An exposed tryptophan sat among the helices of the binding site on this target, a PA2169 family four-helix-bundle protein from the Chryseobacterium group. The binder was a 72-residue minibinder. All structures and effects described here were computed, with predicted complexes judged at their interface, and none was measured.

Target sequence: MENNKTVDVLNNLLQITNDRLEGFKNVDAKMISSYPKLRDEYDHGVIQSNRFRTELSTLITEKGGDPNDTATVAGGLHRTWIDVKNSLSFDKGEVTLENVLFGEGAAIKAFEKALDSGDLCPESSKVVQDQLHELKASYRKFESLEENNETE

Starting binder sequence: SRFEELYKKFLEMVREGKSIKELVKFVQDEFEKYLKENPGSITPENEEDREFIKFFLSSVAILKELIRRANQ

Computed backbone of the complex, before any changes:
């Protein structure tokens, strides 16, 4: 009973993590090369997201579930929206940071909802809590890049 | 539904000649609002979610065409 609820929550977070990974991987390579600090954070995001996927998948499997390697509907809509914004003649670096901060903020809220649900067992809650702390740290790093880019 | 009304308003803005930036802002504001109201759970089994998806994708299709024409 508790494992079924925990698996469902973990799979939702795994799907959100898949969305995050795809977002970091699908950046315009030519554009990001003009922003080396942003590129470094995107590279870290890929590595971090793959680790989160492994951690969540391991928990799901240990609890008798099947890891869901699909993306969320919301993530698909967000990626579609990013394509629209990128086709405009805005500052692509600024638009990229805005998109990242929105996506990271949405992921943070989903992780917070998962922890507040009461559906995670203690082991899973600890893993997700640590992941949330890393997401918040990542968010602050992207905020710092946005502030420096816009003021400089 | 409210999303049918939002789509009608979007089409009216297009007919009125609103700029692409104004149209993008309209859709972005509604997209962000909906995601904040429904964190982590949009599903085609939910009727309201289906209506939002229809509004969003229909509006995106028009925006993509308008942007394509502007770039010719």
């Amino acid at each position: 009973m508790e494992n079924n609820k925990t698996v469902d929550v973990l799979n939702n977070l795994l799907q959100i993590t898949n969305d995050r990974l795809e977002g970091f991987k699908n950046v315009d390579a030519k554009m990001i090369s003009s922003y080396p600090k942003l590129r470094d954070e995107y590279d870290h995001g890929v590595i971090q997201s793959n680790r989160f996927r492994t951690e969540l998948s391991t928990l799901i499997t240990e609890k008798g579930g099947d890891p869901n390697d699909t993306a969320t509907v919301a993530g698909g809509l967000h990626r579609t929206w990013i394509d629209v914004k990128n086709s405009l003649s805005f500052d692509k670096g600024e638009v990229t940071l805005e998109n990242v901060l929105f996506g990271e903020g949405a992921a943070i809220k989903a992780f917070e909802k998962a922890l507040d649900s009461g559906d995670l067992c203690p082991e899973s809650s600890k893993v997700v809590q640590d992941q949330l702390h890393e997401l918040k740290a990542s968010y602050r790093k992207f905020e710092s890049l946005e502030e420096n880019n816009e003021t400089e | 539904s409210r999303f049918e009304e939002l789509y009608k308003k979007f089409l009216e803005m297009v007919r009125e000649g609103k700029s692409i930036k104004e149209l993008v802002k309209f859709v972005q504001d509604e997209f962000e609002k909906y995601l904040k109201e429904n964190p982590g759970s949009i599903t085609p089994e939910n009727e309201e979610d289906r209506e939002f998806i229809k509004f969003f994708l229909s509006s995106v299709a028009i925006l993509k065409e308008l942007i394509r024409r502007a770039n010719q």

At the start, the binder's second and third helices lay around that tryptophan, Trp81, and the nearby target residues Leu77, Val84 and Phe102. The loop between them passed the target's Asn12 and Ala74. Each step made one or more mutations in the template, meaning the best design up to that point.

The first step, Pro39Tyr, gave a variant expected to bind much more tightly than the starting design. Proline in the binder's loop had only grazed the target's Lys113. Tyrosine lay against the target's Ile16, Ala74, Gly75 and Ala106 and hydrogen-bonded to Asp19 and the Gly75 backbone. Such small residues probably left room for a ring, with polar partners close by for its hydroxyl. This became the template.

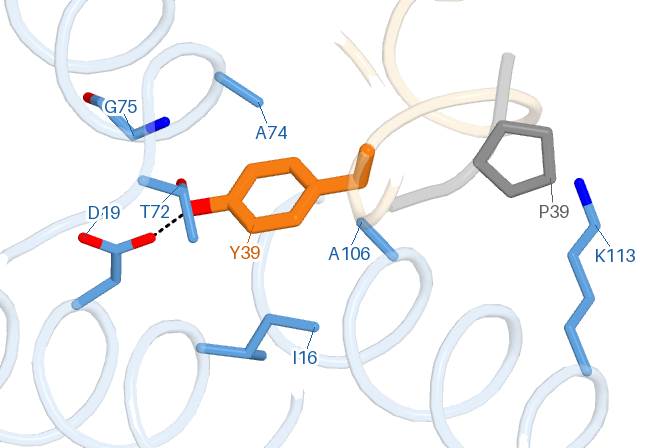
Pro39Tyr, with the old side chain in gray, the new one in orange, and target residues including Ile16, Asp19 and Gly75 in blue. In every panel, a dashed line is a polar contact in that particular model; the text goes by what most predictions agree on, which may be fewer bonds.

With Phe31Arg/Leu63Ile, predicted affinity fell sharply, and the template stayed. Phe31, in helix 2, had touched the target's Leu77, His78 and Trp81. Arginine hydrogen-bonded to His78 and met Trp81 and Phe102, but left Leu77. In helix 3, Ile63 touched Trp81 as leucine had. A charge in these largely nonpolar surroundings may have been costly, although the mutations were not separated.

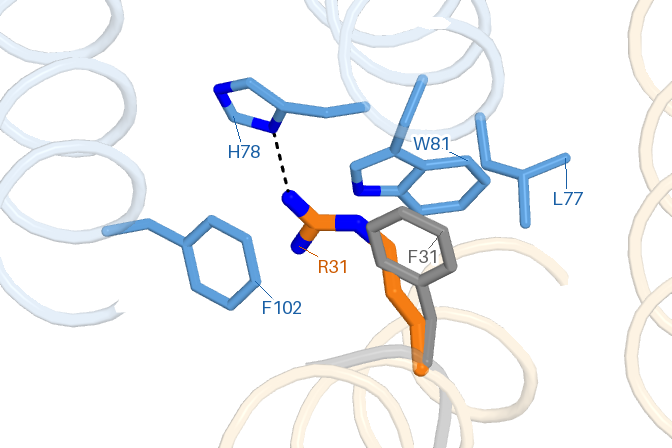
Phe31Arg with the target's Leu77, His78, Trp81 and Phe102.

Between Phe56Leu and the template, the prediction favored neither. This helix 3 phenylalanine had spanned the target's Leu77, Thr80 and Trp81, whereas leucine reached only Leu77. The binder's Val60 picked up Thr80, so neighbors may have compensated for the smaller side chain. The mutation was not kept.

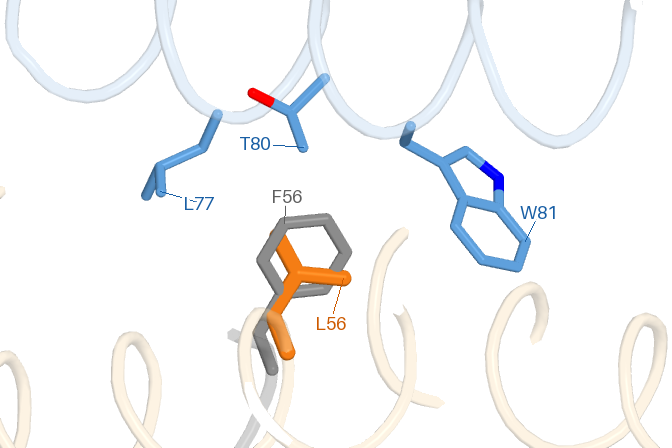
Phe56Leu with the target's Leu77, Thr80 and Trp81.

The helix 2 variant Gln28Val/Glu32Gly was expected to bind about as well as the template, which was retained. Valine stayed against the target's Trp81, while glycine gave up most of the glutamate's contact with Phe102. The binder's Phe31 also came away from the target. Apparently neither original side chain was essential in this template.

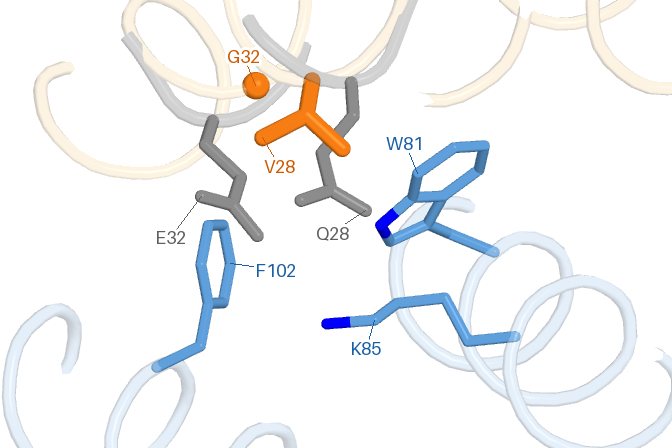
Gln28Val/Glu32Gly with the target's Trp81, Lys85 and Phe102.

Phe31Val left predicted affinity about the same and was not carried forward. Valine lost the ring's contacts with the target's Leu77 and His78 and only brushed Trp81. Meanwhile, the binder's Glu32 gained a hydrogen bond to Trp81 and a salt bridge to Lys85, perhaps offsetting the loss. A large ring at position 31 seemed dispensable.

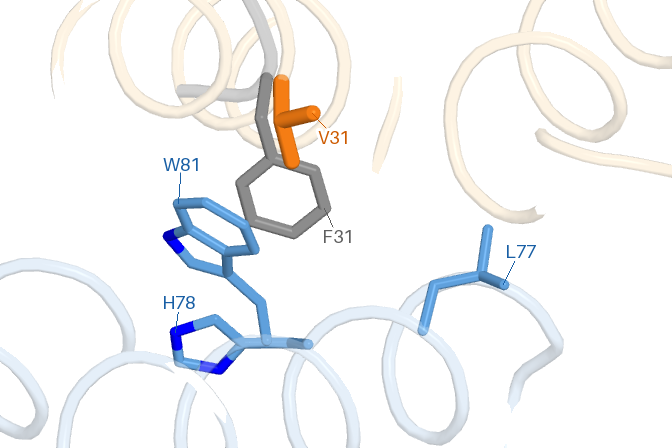
Phe31Val with the target's Leu77, His78 and Trp81.

Of Lys36Phe and the template, the variant was the better predicted binder. Lysine, late in helix 2, had lain across the target's Phe102, Gly105 and Ala106. Phenylalanine covered the same patch and reached Lys109, and an uncharged ring plausibly suited this flat, nonpolar surface better. The binder's Glu32 also gained bonds to Trp81 and Lys85, while its Phe31 lost contact. The variant became the template.

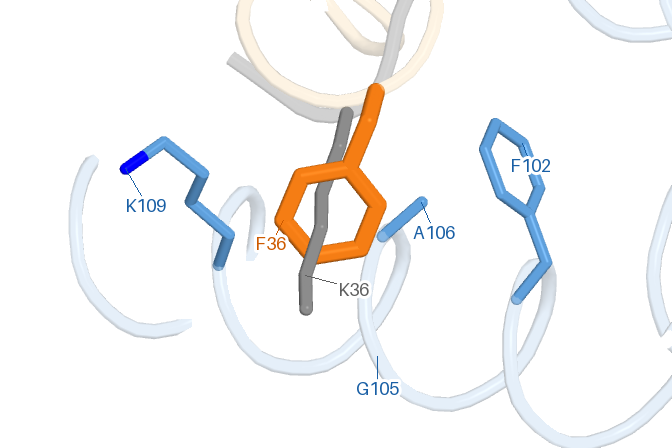
Lys36Phe with the target's Phe102, Gly105, Ala106 and Lys109.

The Gln28Lys/Val60Ile variant was expected to match the template, and it was set aside. Lys28 stayed on the target's Trp81 and replaced a hydrogen bond to Glu98 with a salt bridge, but sat near the like charge of Lys85. In helix 3, Ile60 added Val84 to the valine's contacts with Thr80 and Trp81, while the binder's Leu63 lost Val84. Gains and losses may have canceled.

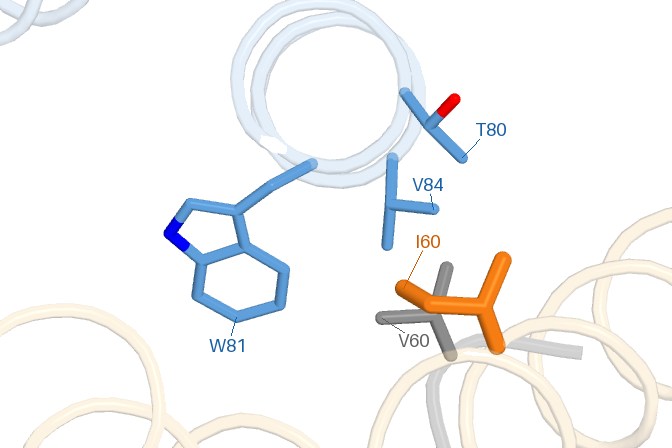
Val60Ile with the target's Thr80, Trp81 and Val84.

For Tyr39His/Leu57Pro, predicted affinity dropped steeply, so the template remained. Histidine kept the hydrogen bond to the target's Asp19 but lost both the packing and the backbone bond at Gly75. Pro57 still touched Leu77, though proline lacks the amide hydrogen that helix 3 would normally use there. Either the shorter ring or a strained helix could have been responsible.

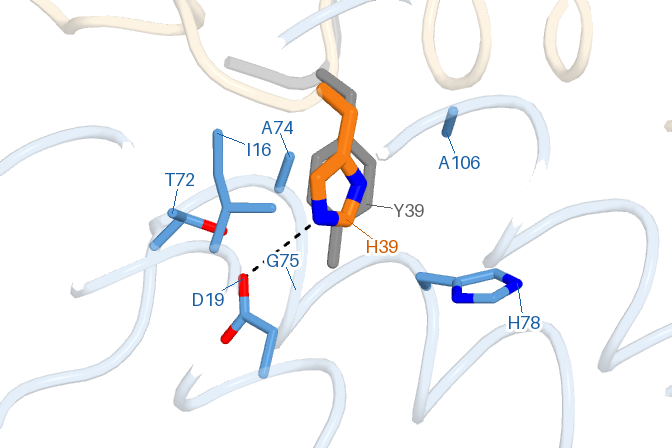
Tyr39His with target residues including Ile16, Asp19, Gly75 and Ala106.

When Ile42Val/Phe56Tyr was compared with the template, the template was the better predicted binder and was kept. Shortening loop residue 42 left it scarcely touching the target's Val73. Tyr56 held Leu77 but lost Trp81, and its hydroxyl found no target partner. Leucine at 56 had earlier lost Trp81 without penalty, so that loss alone was an unlikely explanation.

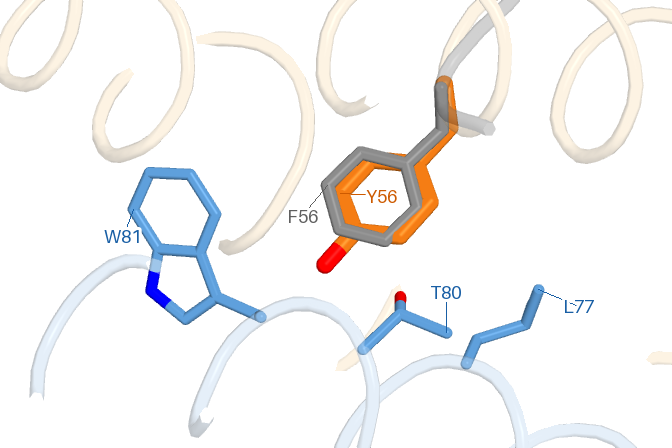
Phe56Tyr with the target's Leu77, Thr80 and Trp81.

The Phe36Asp/Gly40Phe variant was expected to bind far less tightly than the template and was dropped. Aspartate formed a salt bridge with the target's Lys109 but abandoned Phe102, Gly105 and Ala106. In the loop, Phe40 reached Ile16 and Ala110 but lacked glycine's backbone hydrogen bond to Asn12. The new contacts apparently could not make up for the old.

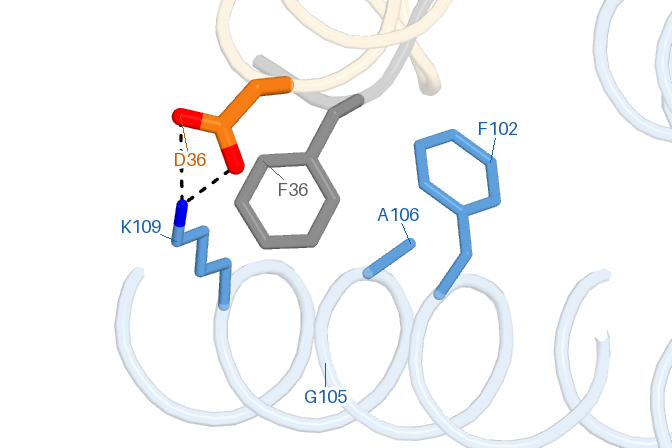
Phe36Asp with the target's Phe102, Gly105, Ala106 and Lys109.

With Gln28Lys/Gly40Ser, predicted affinity rose, and both mutations entered the template. Serine preserved the backbone hydrogen bond to the target's Asn12 and added contact with Ala110. Lys28 again lay on Trp81 and paired with Glu98, close to Lys85. Since Gln28Lys had been part of a neutral pair earlier, serine was a plausible source of the gain, but neither mutation was tested alone.

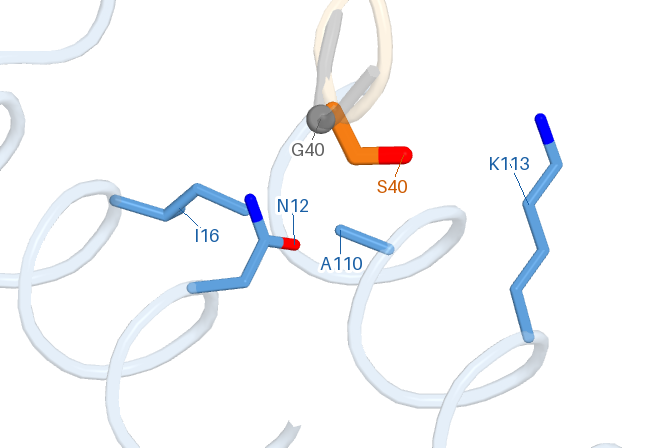
Gly40Ser with the target's Asn12, Ile16, Ala110 and Lys113.

Between Phe36Tyr/Ser40Pro and the template, the prediction strongly favored the template, which stayed. Tyrosine retained the target's Phe102, Gly105 and Ala106 and added Lys109. Proline touched Ile16 and Ala110 but lost the Asn12 hydrogen bond, and the binder's Lys28 lost its salt bridge. The preserved contacts at 36 made proline the likelier cause, without clearing tyrosine.

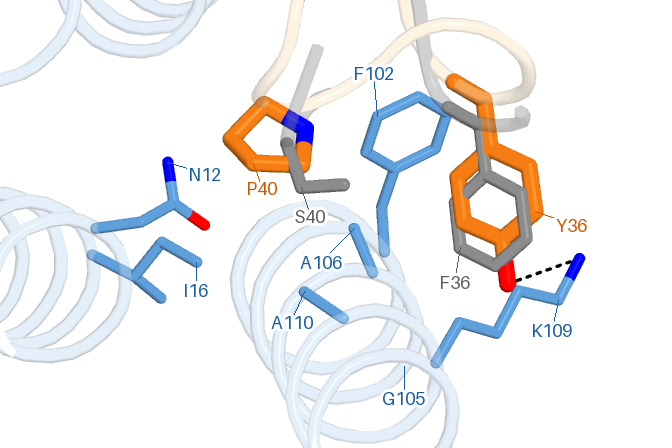
Phe36Tyr/Ser40Pro with target residues including Asn12, Phe102, Lys109 and Ala110.

The Phe36Ser/Tyr39Pro variant was expected to bind much more weakly than the template and was discarded. The prediction could not place it reliably on the target, so its contacts could not be read. It lacked both rings that had covered the target from Phe102 to Ile16, which probably left this end of the binder poorly anchored.

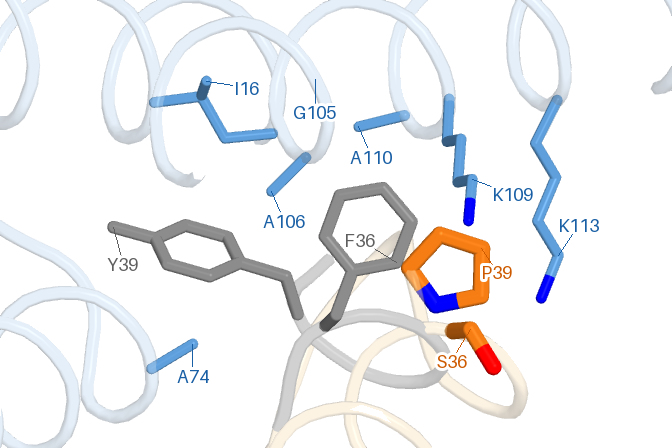
Phe36Ser/Tyr39Pro with target residues including Ile16, Ala74, Gly105 and Ala106.

Phe36His lowered predicted affinity and was not adopted. Histidine still met the target's Phe102 and Ala106 but no longer covered Gly105. Farther away, the binder's Lys64 lost its hydrogen bond to Thr80. As a lone mutation, this suggested that a smaller, more polar ring was a poorer match for the patch.

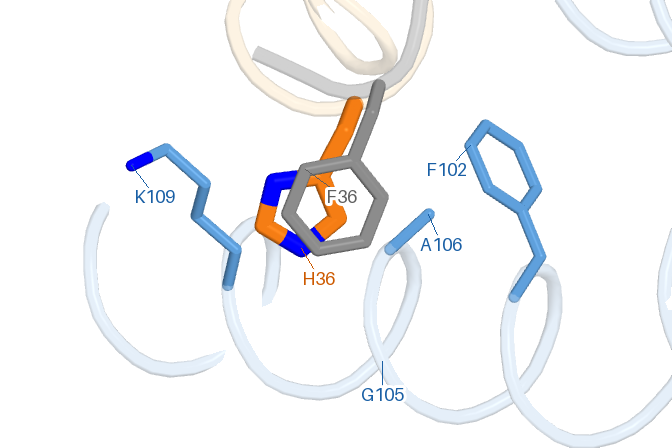
Phe36His with the target's Phe102, Gly105, Ala106 and Lys109.

Of Leu35Met and the template, the template was the better predicted binder and remained in place. This helix 2 leucine had fitted among the target's Ala74, Leu77, His78 and Phe102. Methionine lost His78, and the binder's Glu32 lost its bonds to Trp81 and Lys85. Branched leucine may have filled the space better than an equally nonpolar but more flexible chain.

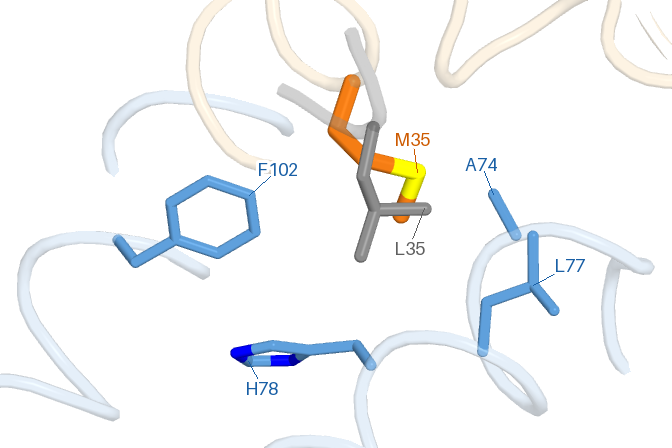
Leu35Met with the target's Ala74, Leu77, His78 and Phe102.

The Glu32Lys/Leu57Tyr variant was expected to bind less tightly than the template and was rejected. Lys32 touched the target's Trp81 and Phe102 but gave up the Trp81 hydrogen bond and the Lys85 salt bridge. Tyr57 added Thr80 to its Leu77 contact, while the binder's Lys64 lost Thr80. Glycine had been tolerated at 32 in an earlier template, so the cost may have come from a positive charge near Lys85 or from the bulkier residue 57.

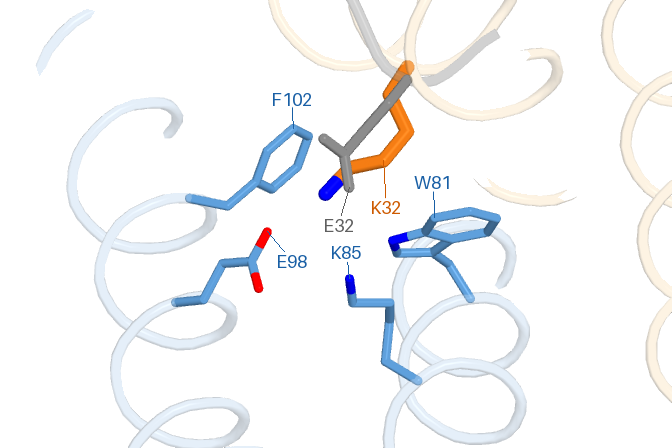
Glu32Lys with the target's Trp81, Lys85, Glu98 and Phe102.

For Ser40Pro/Lys64Ala, predicted affinity fell a long way, leaving the template unchanged. Proline again touched the target's Ile16 and lost Asn12, and the neighboring binder residue Tyr39 came away from Gly75. In helix 3, Lys64 had hydrogen-bonded to Thr80, lain against Val84 and formed a salt bridge with Asp83. Alanine made no lasting contact, so both mutations may have contributed.

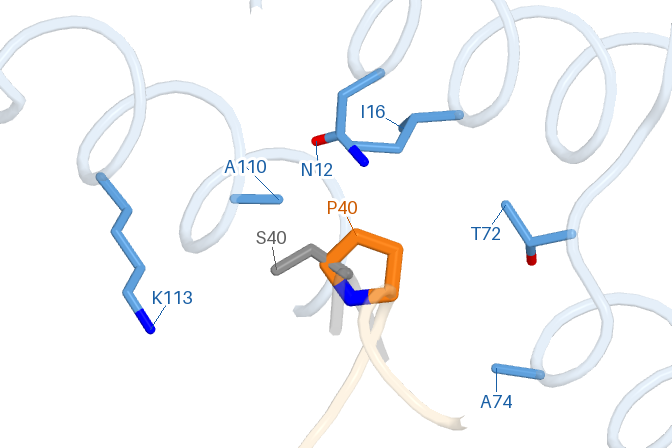
Ser40Pro with target residues including Asn12, Ile16 and Ala110.

Between Tyr39Ala/Ser40Gly and the template, the better predicted binder by far was the template, which was retained. Alanine only skimmed the target's Ala74 and Ala106, with no hydrogen bond to Asp19 or Gly75. Glycine kept the Asn12 bond but lost Ala110. Earlier templates had accommodated Gly40, so the missing tyrosine probably accounted for most of the fall.

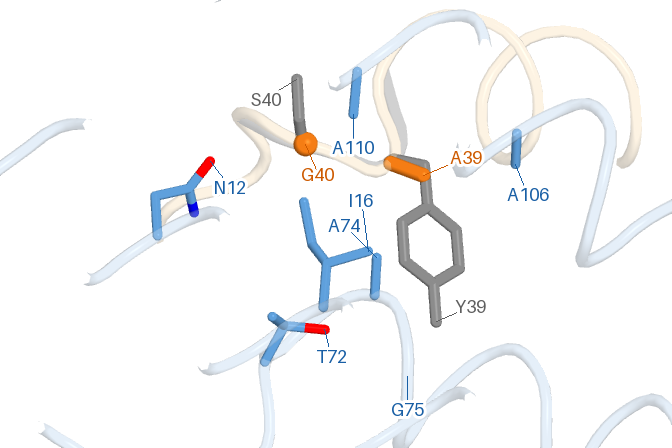
Tyr39Ala/Ser40Gly with target residues including Asn12, Ile16, Gly75 and Ala106.

The Phe36Asn variant was expected to bind far less tightly than the template and was not kept. Asparagine touched the target's Phe102 and Lys109 but left Gly105 and Ala106 uncovered. Its larger penalty relative to histidine fitted the idea that this patch favored a broad, nonpolar side chain.

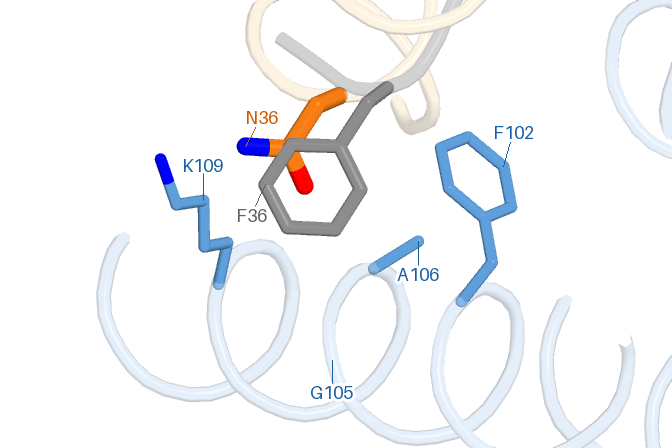
Phe36Asn with the target's Phe102, Gly105, Ala106 and Lys109.

The best design overall carried Gln28Lys/Lys36Phe/Pro39Tyr/Gly40Ser. It was predicted to bind far better than the starting design, and its interface was modelled with confidence.

Final binder sequence: SRFEELYKKFLEMVREGKSIKELVKFVKDEFEKYLFENYSSITPENEEDREFIKFFLSSVAILKELIRRANQ

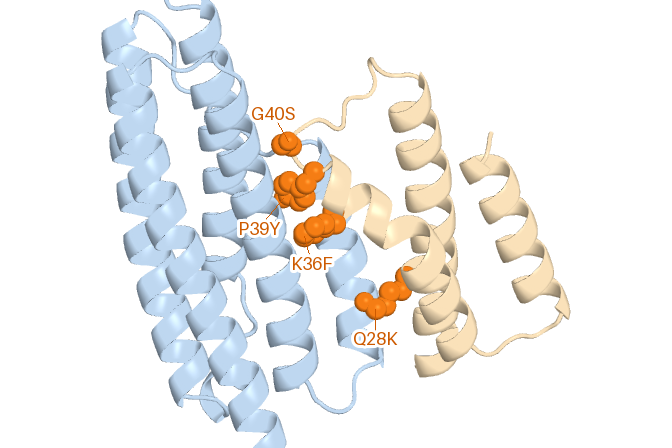
The whole final complex, with the target in pale blue, the binder in pale orange and the side chains that differ from the start as orange spheres.

The predictions favored a binder anchored by rings at the end of helix 2 and in the following loop. Position 39 did best with tyrosine, which filled the space by the target's Ile16, Ala74 and Ala106 and bonded to Asp19 and Gly75. Position 36 did best with phenylalanine over the target's Phe102, Gly105 and Ala106, and position 35 preferred leucine to methionine. At position 40, the favored designs had a small residue whose backbone bonded to the target's Asn12, with serine also reaching Ala110.

Around the target's Leu77 and Trp81, the predictions tolerated smaller nonpolar residues at binder positions 31 and 56. The binder's Lys28, Glu32 and Lys64 paired with the target's Glu98, Lys85 and Asp83, respectively, although their individual worth was not isolated. The clearest things to avoid were small or polar residues at 36 and loss of the tyrosine at 39. On the weaker evidence of paired mutations, the predictions also disfavored proline at 40 or 57, a bulky residue at 40, and positive charge at 31 or 32.